# Mutations in a minibinder against FabZ

The target was FabZ, the 3-hydroxyacyl-[acyl-carrier-protein] dehydratase of bacterial fatty acid synthesis. The site comprised part of a helix, a neighbouring strand with the extended loop that follows it, and other loops bearing aromatic side chains. The 64-residue binder met this surface with its second and third helices and the loop between them.

Target sequence: MANEPIIDLSTIDLTQVVADRAELDSYLQQRGTFTMVDSLCHVDEEAGILVGVKSIREDDWWAPDHVPDRPMFPGALMIETAAQIASYDYSKHRLCGDVNRFVGFGGVDDCRFRGIVAPPCNLIITVKLVRAGSRMFRYETQGFIQQDGEVSDKRAFEATVLGVLIG

Starting binder: SERLRNMTPRELKVEAIRAFGRILNRAWARGEDDIRIPSELMTQFYAGLNDGDAAQRILESLEQ

Co-folded model of the target and the binder:
Amino acid sequence: MANEPIIDLSTIDLTQVVADRAELDSYLQQRGTFTMVDSLCHVDEEAGILVGVKSIREDDWWAPDHVPDRPMFPGALMIETAAQIASYDYSKHRLCGDVNRFVGFGGVDDCRFRGIVAPPCNLIITVKLVRAGSRMFRYETQGFIQQDGEVSDKRAFEATVLGVLIG
Amino acid sequence: SERLRNMTPRELKVEAIRAFGRILNRAWARGEDDIRIPSELMTQFYAGLNDGDAAQRILESLEQ
């Protein structure tokens, strides 16, 4: 059974851009092909809930690697995308914008992959702050597939991501 | 493996992502639709995406 949704996505304007790529780049370290999140459409700093969007395209760098099968967005990249959204919230809202410190990976708990994410679609990722300390954080994350403007009620993935502050 | 030793950290990261994808593809081909990854394995695998030595060890393990 999938966990309760972190937020009711029917209440969110998924086309809104609250944080664009430039804003994300102000707080995230990843560049180039490993820039996962396209934009955030919802940011609730008080509740610690964010919603991000990634376009899943057939012509992206990861897609040709699934030669024997139809292209499917790799699970490792789903987790990376979720972790980047969490890192943005942690750096901006929990560290008061201190971008001179590195947020590193601390672990993944309760990881389940429940649905194939096949292009073309959007991957909608929700994250919720569980705990933020001065050197560690923990966020619940869930992924949903949006095709033709509609979000599937089947979960793509869920995981709890842990981060550590380095430096 | 000599192939893996000659790869850059970035190339190793891409290969690790590919290997993980093959694991999921094999599970889906068997009819699985709720693929749970143990926390320790997922943590080790994901840590390898950011550490060339760990990524090399993971890739060598997955190539078995």

All structures and outcomes here were computed, and none was checked by experiment. Each round mutated the best design so far, called the parent, and was compared with it. Mutations were carried forward only when the variant ranked higher.

1. The first round changed lysine 13 to arginine in the binder's helix 2 and tyrosine 46 to leucine in helix 3. Lys13 had rested against target Phe34, while Tyr46 had contacted target Ile79, Glu80 and Phe105 and hydrogen-bonded to Glu80. The double mutant ranked far higher and became the parent. Arg13 stayed on Phe34, and Leu46 kept the tyrosine's neighbours without its hydrogen bond. Binder Ile17 and Met42 also reached target Trp61 and Ala76, respectively. The helices may have seated more closely, but neither mutation could be credited alone.

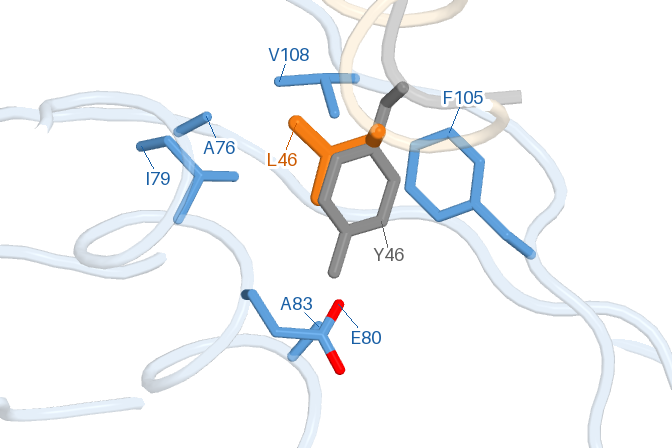
Tyrosine 46 to leucine, with the old side chain in gray, the new one in orange, and target residues including Ile79, Glu80 and Phe105 in blue. Only one of the repeated predictions is pictured each time, with dashes for its possible hydrogen bonds; the discussion ignores those that don't recur across predictions.

2. Next came arginine 10 to phenylalanine in helix 2, where the parent's arginine only grazed target Thr33. The mutation was predicted to be beneficial and was kept. Phe10 lay against both Thr33 and Phe34 of the target. Either the added packing or the removal of a long, positively charged side chain could have accounted for the gain.

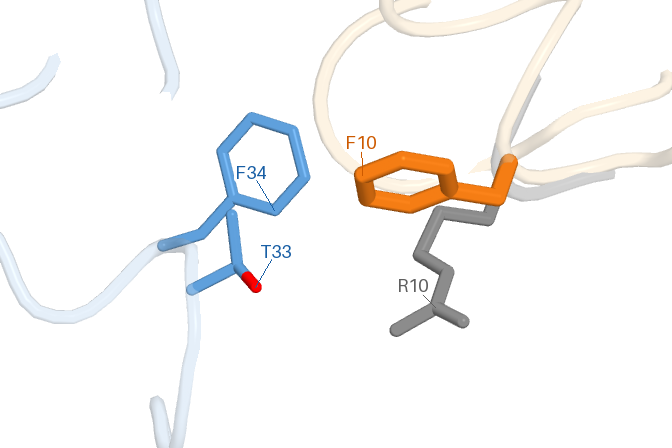
Arginine 10 to phenylalanine, beside target Thr33 and Phe34.

3. Mutating arginine 13 to phenylalanine replaced another helix 2 side chain that leaned on target Phe34. This variant was a far poorer predicted binder. It could not be placed reliably on the target, so there were no new contacts to interpret. Perhaps the position needed the flexibility or charge that lysine and arginine share.

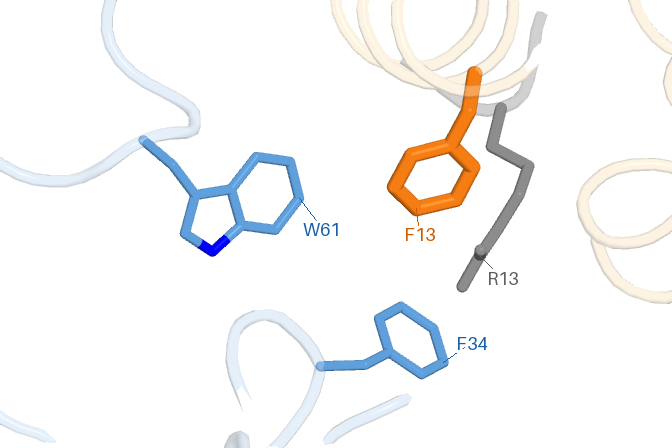
Arginine 13 to phenylalanine, with target Phe34 and Trp61.

4. Further along helix 2, leucine 24 to aspartate altered a contact with target Phe113. The variant ranked far lower. Asp24 hydrogen-bonded to the backbone of target Gly75 instead. Although some packing appeared elsewhere, binder Ile37 lost its packing against target Cys111, and binder Ser39 its hydrogen bond to target Asp109. Burying a carboxylate beside an aromatic ring probably cost more than the new bond repaid.

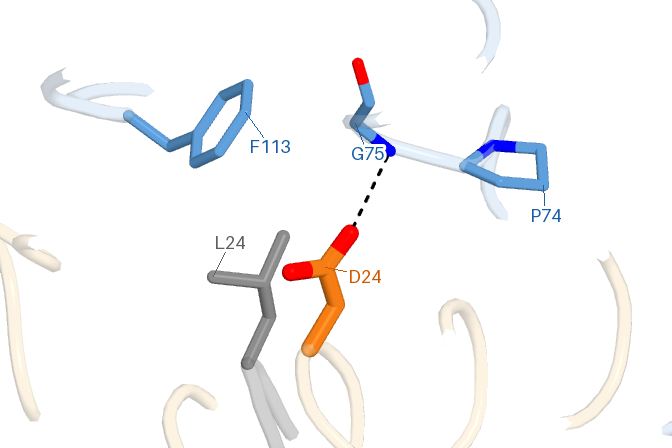
Leucine 24 to aspartate, near target Pro74, Gly75 and Phe113.

5. In helix 3, leucine 49 to valine shortened a side chain that had touched target Ala76, Leu77 and Glu80. The result was superior by the score and became the new parent. Val49 sat against target Phe34 and Glu80, and the adjacent binder Asn50 gained a hydrogen bond to Glu80. The smaller residue may have let this end of the helix settle more comfortably.

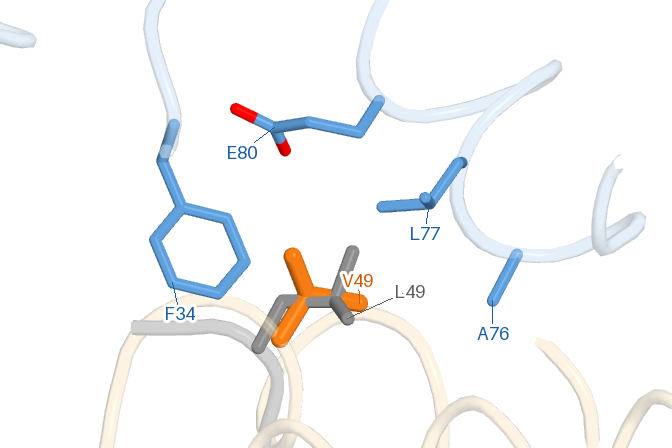
Leucine 49 to valine, among target Phe34, Ala76, Leu77 and Glu80.

6. The mutation of arginine 36 to lysine fell in the binder's loop, where the arginine lay against target Arg112 despite their like charges. It was predicted to be neutral. Lys36 made the same contact and kept a positive charge close to Arg112, so any repulsion presumably remained.

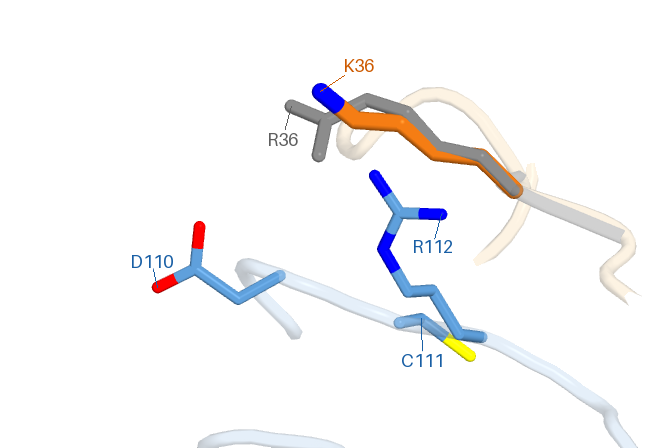
Arginine 36 to lysine, alongside target Asp110, Cys111 and Arg112.

7. This round combined phenylalanine 20 to tyrosine in helix 2 with isoleucine 37 to threonine in the loop. Phe20 had covered target Gly75, Ala76 and Phe113, while Ile37 had contacted target Cys111 and Phe113 and shared a backbone hydrogen bond with Cys111. The pair ranked lower. The backbone bond survived, but Tyr20 lost Ala76 and Thr37 lost Phe113. Each brought a hydroxyl into largely nonpolar packing, a plausible cost, though their effects could not be separated.

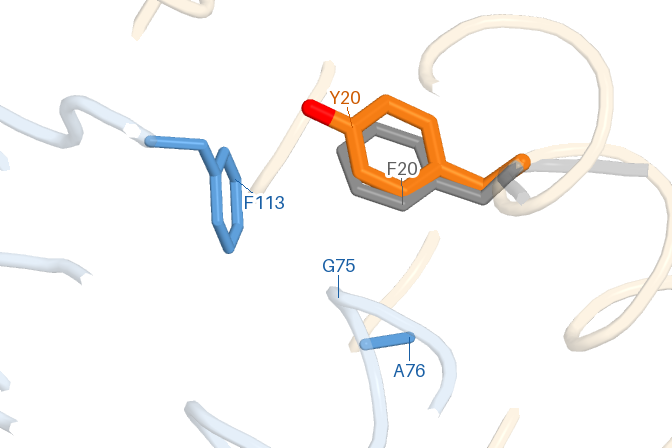
Phenylalanine 20 to tyrosine, with target Gly75, Ala76 and Phe113.

8. Changing phenylalanine 10 to serine removed the ring that lay on target Thr33 and Phe34. The ranking hardly moved, and the parent kept Phe10. Ser10 made no consistent contact with the target, which suggested that the gain in round 2 owed more to losing arginine than to adding aromatic packing.

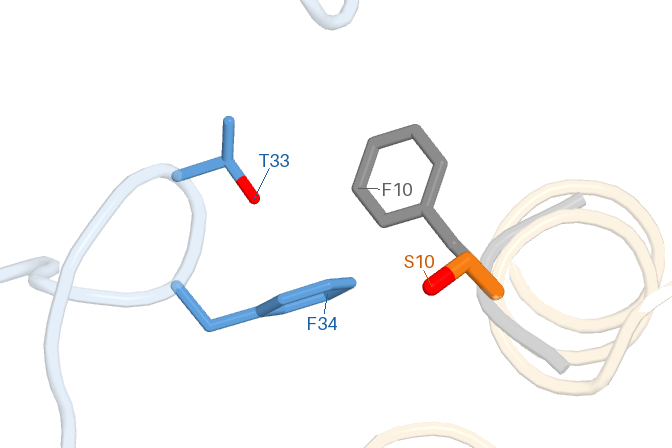
Phenylalanine 10 to serine, shown with target Thr33 and Phe34.

9. In the loop, aspartate 33 to threonine removed a charge from a residue that only brushed target Phe113 and Arg114. The variant was level with the parent by the score. Thr33 was just as peripheral, which probably explained the tolerance. Binder Ser39 lost its hydrogen bond to the backbone of target Val108 without evident penalty.

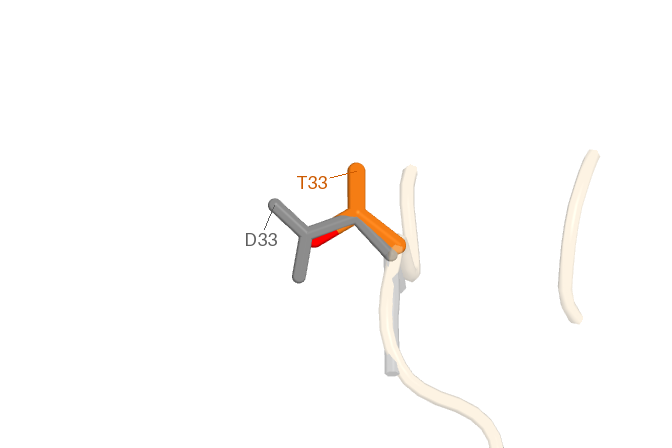
Aspartate 33 to threonine, with no target residue near enough to be drawn.

10. Asparagine 25 to alanine trimmed a helix 2 residue that rested on target Met72. The predicted effect was neutral. Ala25 made only glancing contact with target Val67 and Met72. Either the asparagine had contributed little, or alanine's preference for helices offset the loss.

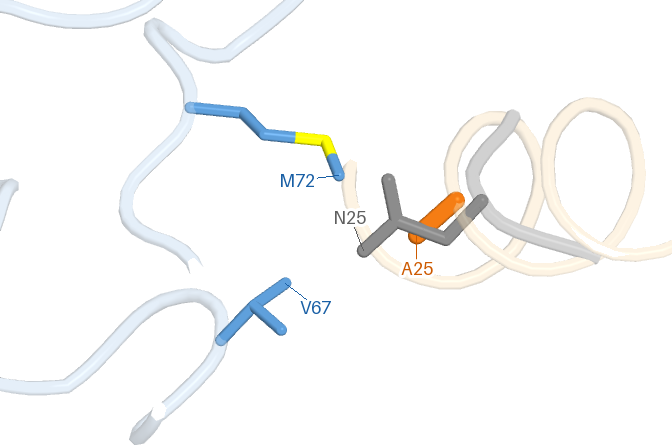
Asparagine 25 to alanine, near target Val67 and Met72.

11. With phenylalanine 10 to glutamate, an acid replaced the ring against target Thr33 and Phe34. This was neither a better nor a poorer predicted binder. Glu10 scarcely reached those residues, again implying that the packing was dispensable. Whatever had counted against arginine here evidently did not extend to a negative charge.

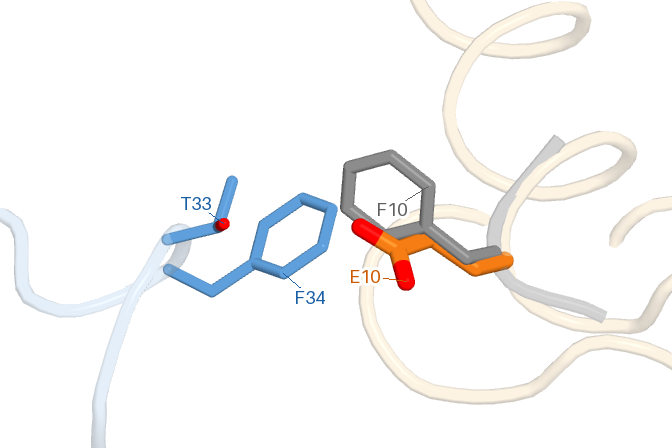
Phenylalanine 10 to glutamate, beside target Thr33 and Phe34.

12. Aspartate 34 to tyrosine replaced a loop residue that formed salt bridges with target Arg112 and Arg114. The variant ranked about the same as the parent. Tyr34 lay against both arginines, and binder Trp28 gained contacts with target Phe113, Arg114 and Gly115. The new packing may have compensated for the salt bridges, which are often worth little when exposed to water.

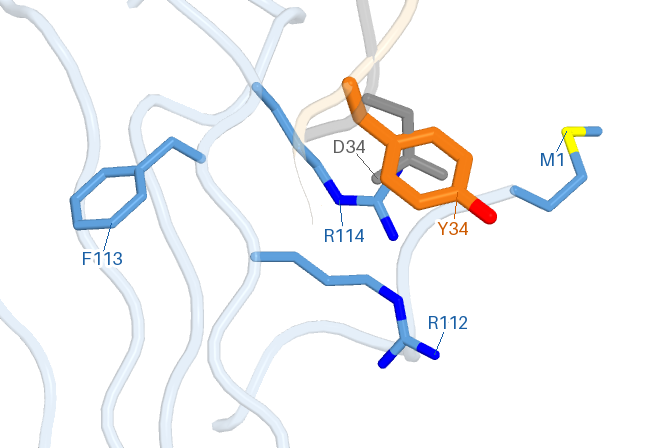
Aspartate 34 to tyrosine, with target Arg112, Phe113 and Arg114.

13. Phenylalanine 10 to valine put a small branched side chain where the ring had met target Thr33 and Phe34. It was predicted to be neutral. Val10 just skimmed Phe34, and binder Arg18 gained a hydrogen bond to the backbone of target Trp61. With serine, glutamate and valine all matching phenylalanine, the absence of arginine seemed to be what mattered.

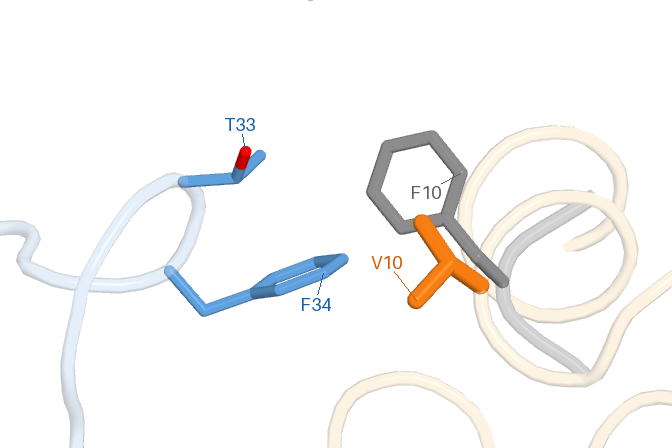
Phenylalanine 10 to valine, next to target Thr33 and Phe34.

14. In helix 2, arginine 18 to histidine changed a residue only loosely in touch with the target loop from Trp61 to Pro64. The ranking was essentially unchanged. His18 hydrogen-bonded to the backbone of target Trp62, but that bond may simply have replaced one to water.

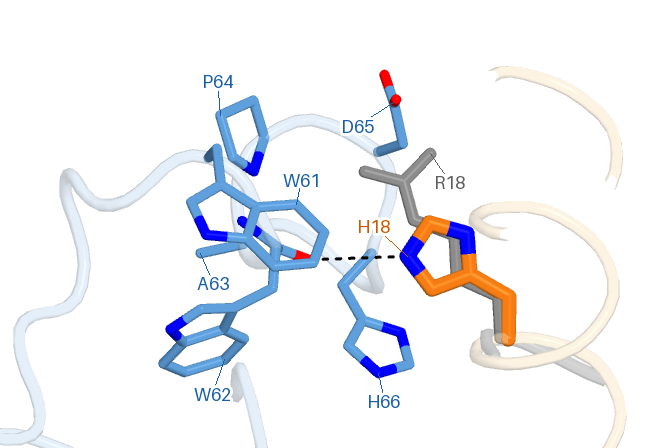
Arginine 18 to histidine, by the target stretch from Trp61 to His66.

15. Leucine 24 to valine shortened the side chain resting on target Phe113. The two designs were comparable by the score, so leucine stayed. Val24 still reached Phe113, and binder Trp28 picked up contacts from target Phe113 to Gly115. A smaller aliphatic residue apparently sufficed to preserve this nonpolar patch.

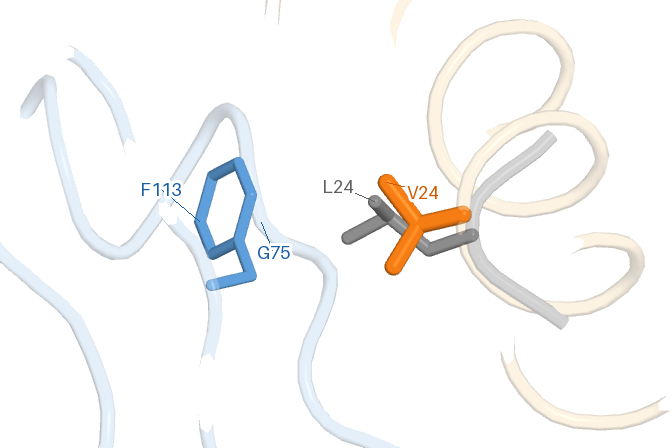
Leucine 24 to valine, with target Gly75 and Phe113.

16. In helix 3, leucine 46 to tryptophan enlarged a residue that contacted target Ile79, Glu80, Phe105 and Val108. The mutation was predicted to be neutral. Trp46 kept those neighbours, added target Ala83, Gly107 and Leu162, and hydrogen-bonded to Glu80, while binder Thr43 lost contact with Phe105. There seemed to be room for the indole, but the extra contacts brought no net advantage.

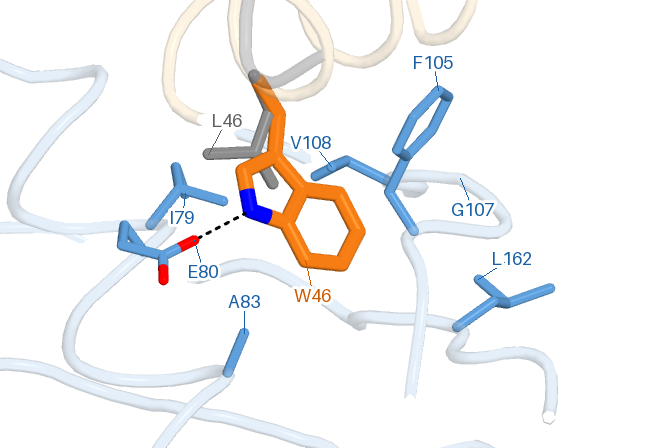
Leucine 46 to tryptophan, among target residues including Ile79, Glu80, Phe105 and Leu162.

17. Leucine 24 to tyrosine introduced a large aromatic side chain at the contact with target Phe113. The variant was far inferior by the score. Tyr24 lay against target Gly75 and no longer against Phe113. Binder Trp28 gained the same contacts as in the valine variant, so the likelier cause was a tyrosine too bulky or polar for the leucine's place.

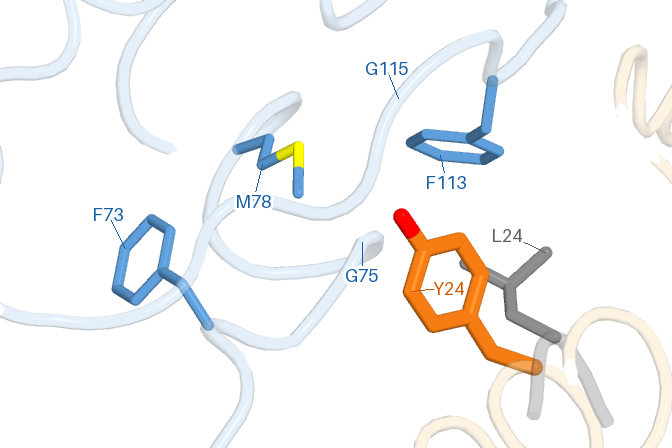
Leucine 24 to tyrosine, near target Phe73, Gly75, Met78 and Phe113.

18. Leucine 24 to proline was paired with asparagine 50 to lysine in helix 3. The leucine had contacted target Phe113, and the asparagine had hydrogen-bonded to target Glu80. Together the mutations were predicted to be strongly deleterious. Pro24 still touched Phe113 and Lys50 formed a salt bridge with Glu80, so the contacts did not explain the drop. Proline may have strained helix 2, but neither mutation was tested alone.

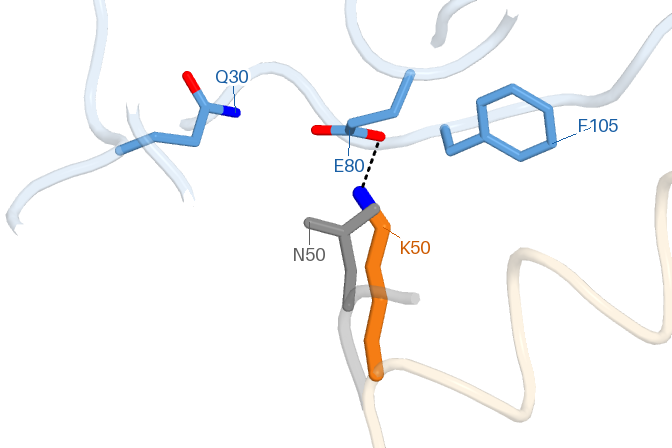
Asparagine 50 to lysine, with target Gln30, Glu80 and Phe105.

19. Leucine 46 to glutamine placed a polar side chain where leucine had met target Ile79, Glu80, Phe105 and Val108. It ranked alongside the parent. Gln46 kept all but Glu80, and also touched target Ala76 and hydrogen-bonded to its backbone. Binder Ser39 lost its bond to target Val108. Glutamine probably fitted because its methylenes could pack while its amide found a partner.

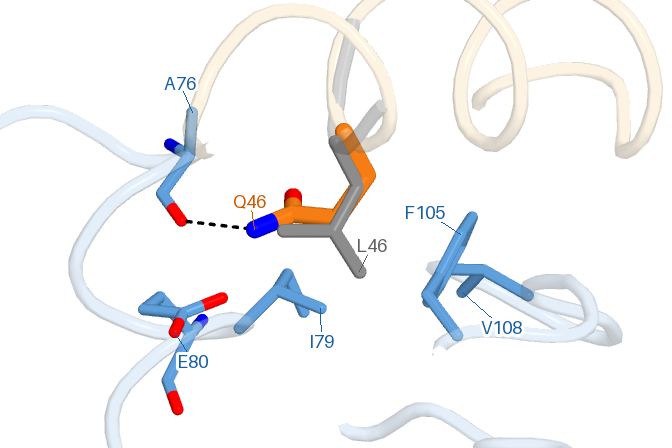
Leucine 46 to glutamine, amid target Ala76, Ile79, Glu80, Phe105 and Val108.

The best design overall was the parent established in round 5, a far better predicted binder than the start, with a confidently modelled interface. It carried arginine 10 to phenylalanine, lysine 13 to arginine, tyrosine 46 to leucine and leucine 49 to valine.

Final binder: SERLRNMTPFELRVEAIRAFGRILNRAWARGEDDIRIPSELMTQFLAGVNDGDAAQRILESLEQ

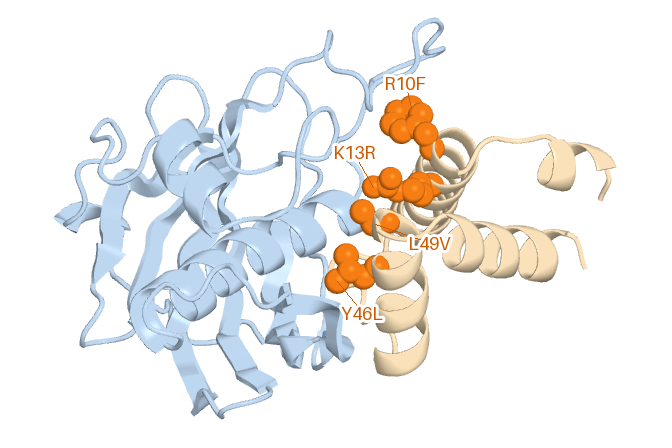
The final complex, with the target in pale blue, the binder in pale orange, and side chains that differ from the start as orange spheres.

Against this target, the predictions favored a nonpolar core bordered by backbone pairing. On binder helix 2, Ile17 covered target Phe34, Pro74 and Leu77, while binder Phe20 and Leu24 converged on target Phe113 together with binder Ile37 and Met42. In the loop, binder Ile35 and Ile37 paired with the backbones of target Phe113 and Cys111. Binder Ile17, Ile35 and Met42 were never varied, so their importance was inferred from structure alone.

Among the binder positions tested, the predictions favored leucine or valine at 24, arginine over phenylalanine at 13, and valine over leucine at 49. Position 46 accepted leucine, tryptophan or glutamine, each of which lay against target Ile79, Phe105 and Val108. Binder positions 18, 25, 33, 34 and 36 tolerated the one substitution each received, and position 10 needed no particular contact.

The predictions favored avoiding arginine at 10, phenylalanine at 13, and aspartate or tyrosine at 24. On the less direct evidence of paired mutations, they also argued against proline at 24 with lysine at 50, and against adding hydroxyl groups at 20 and 37 together.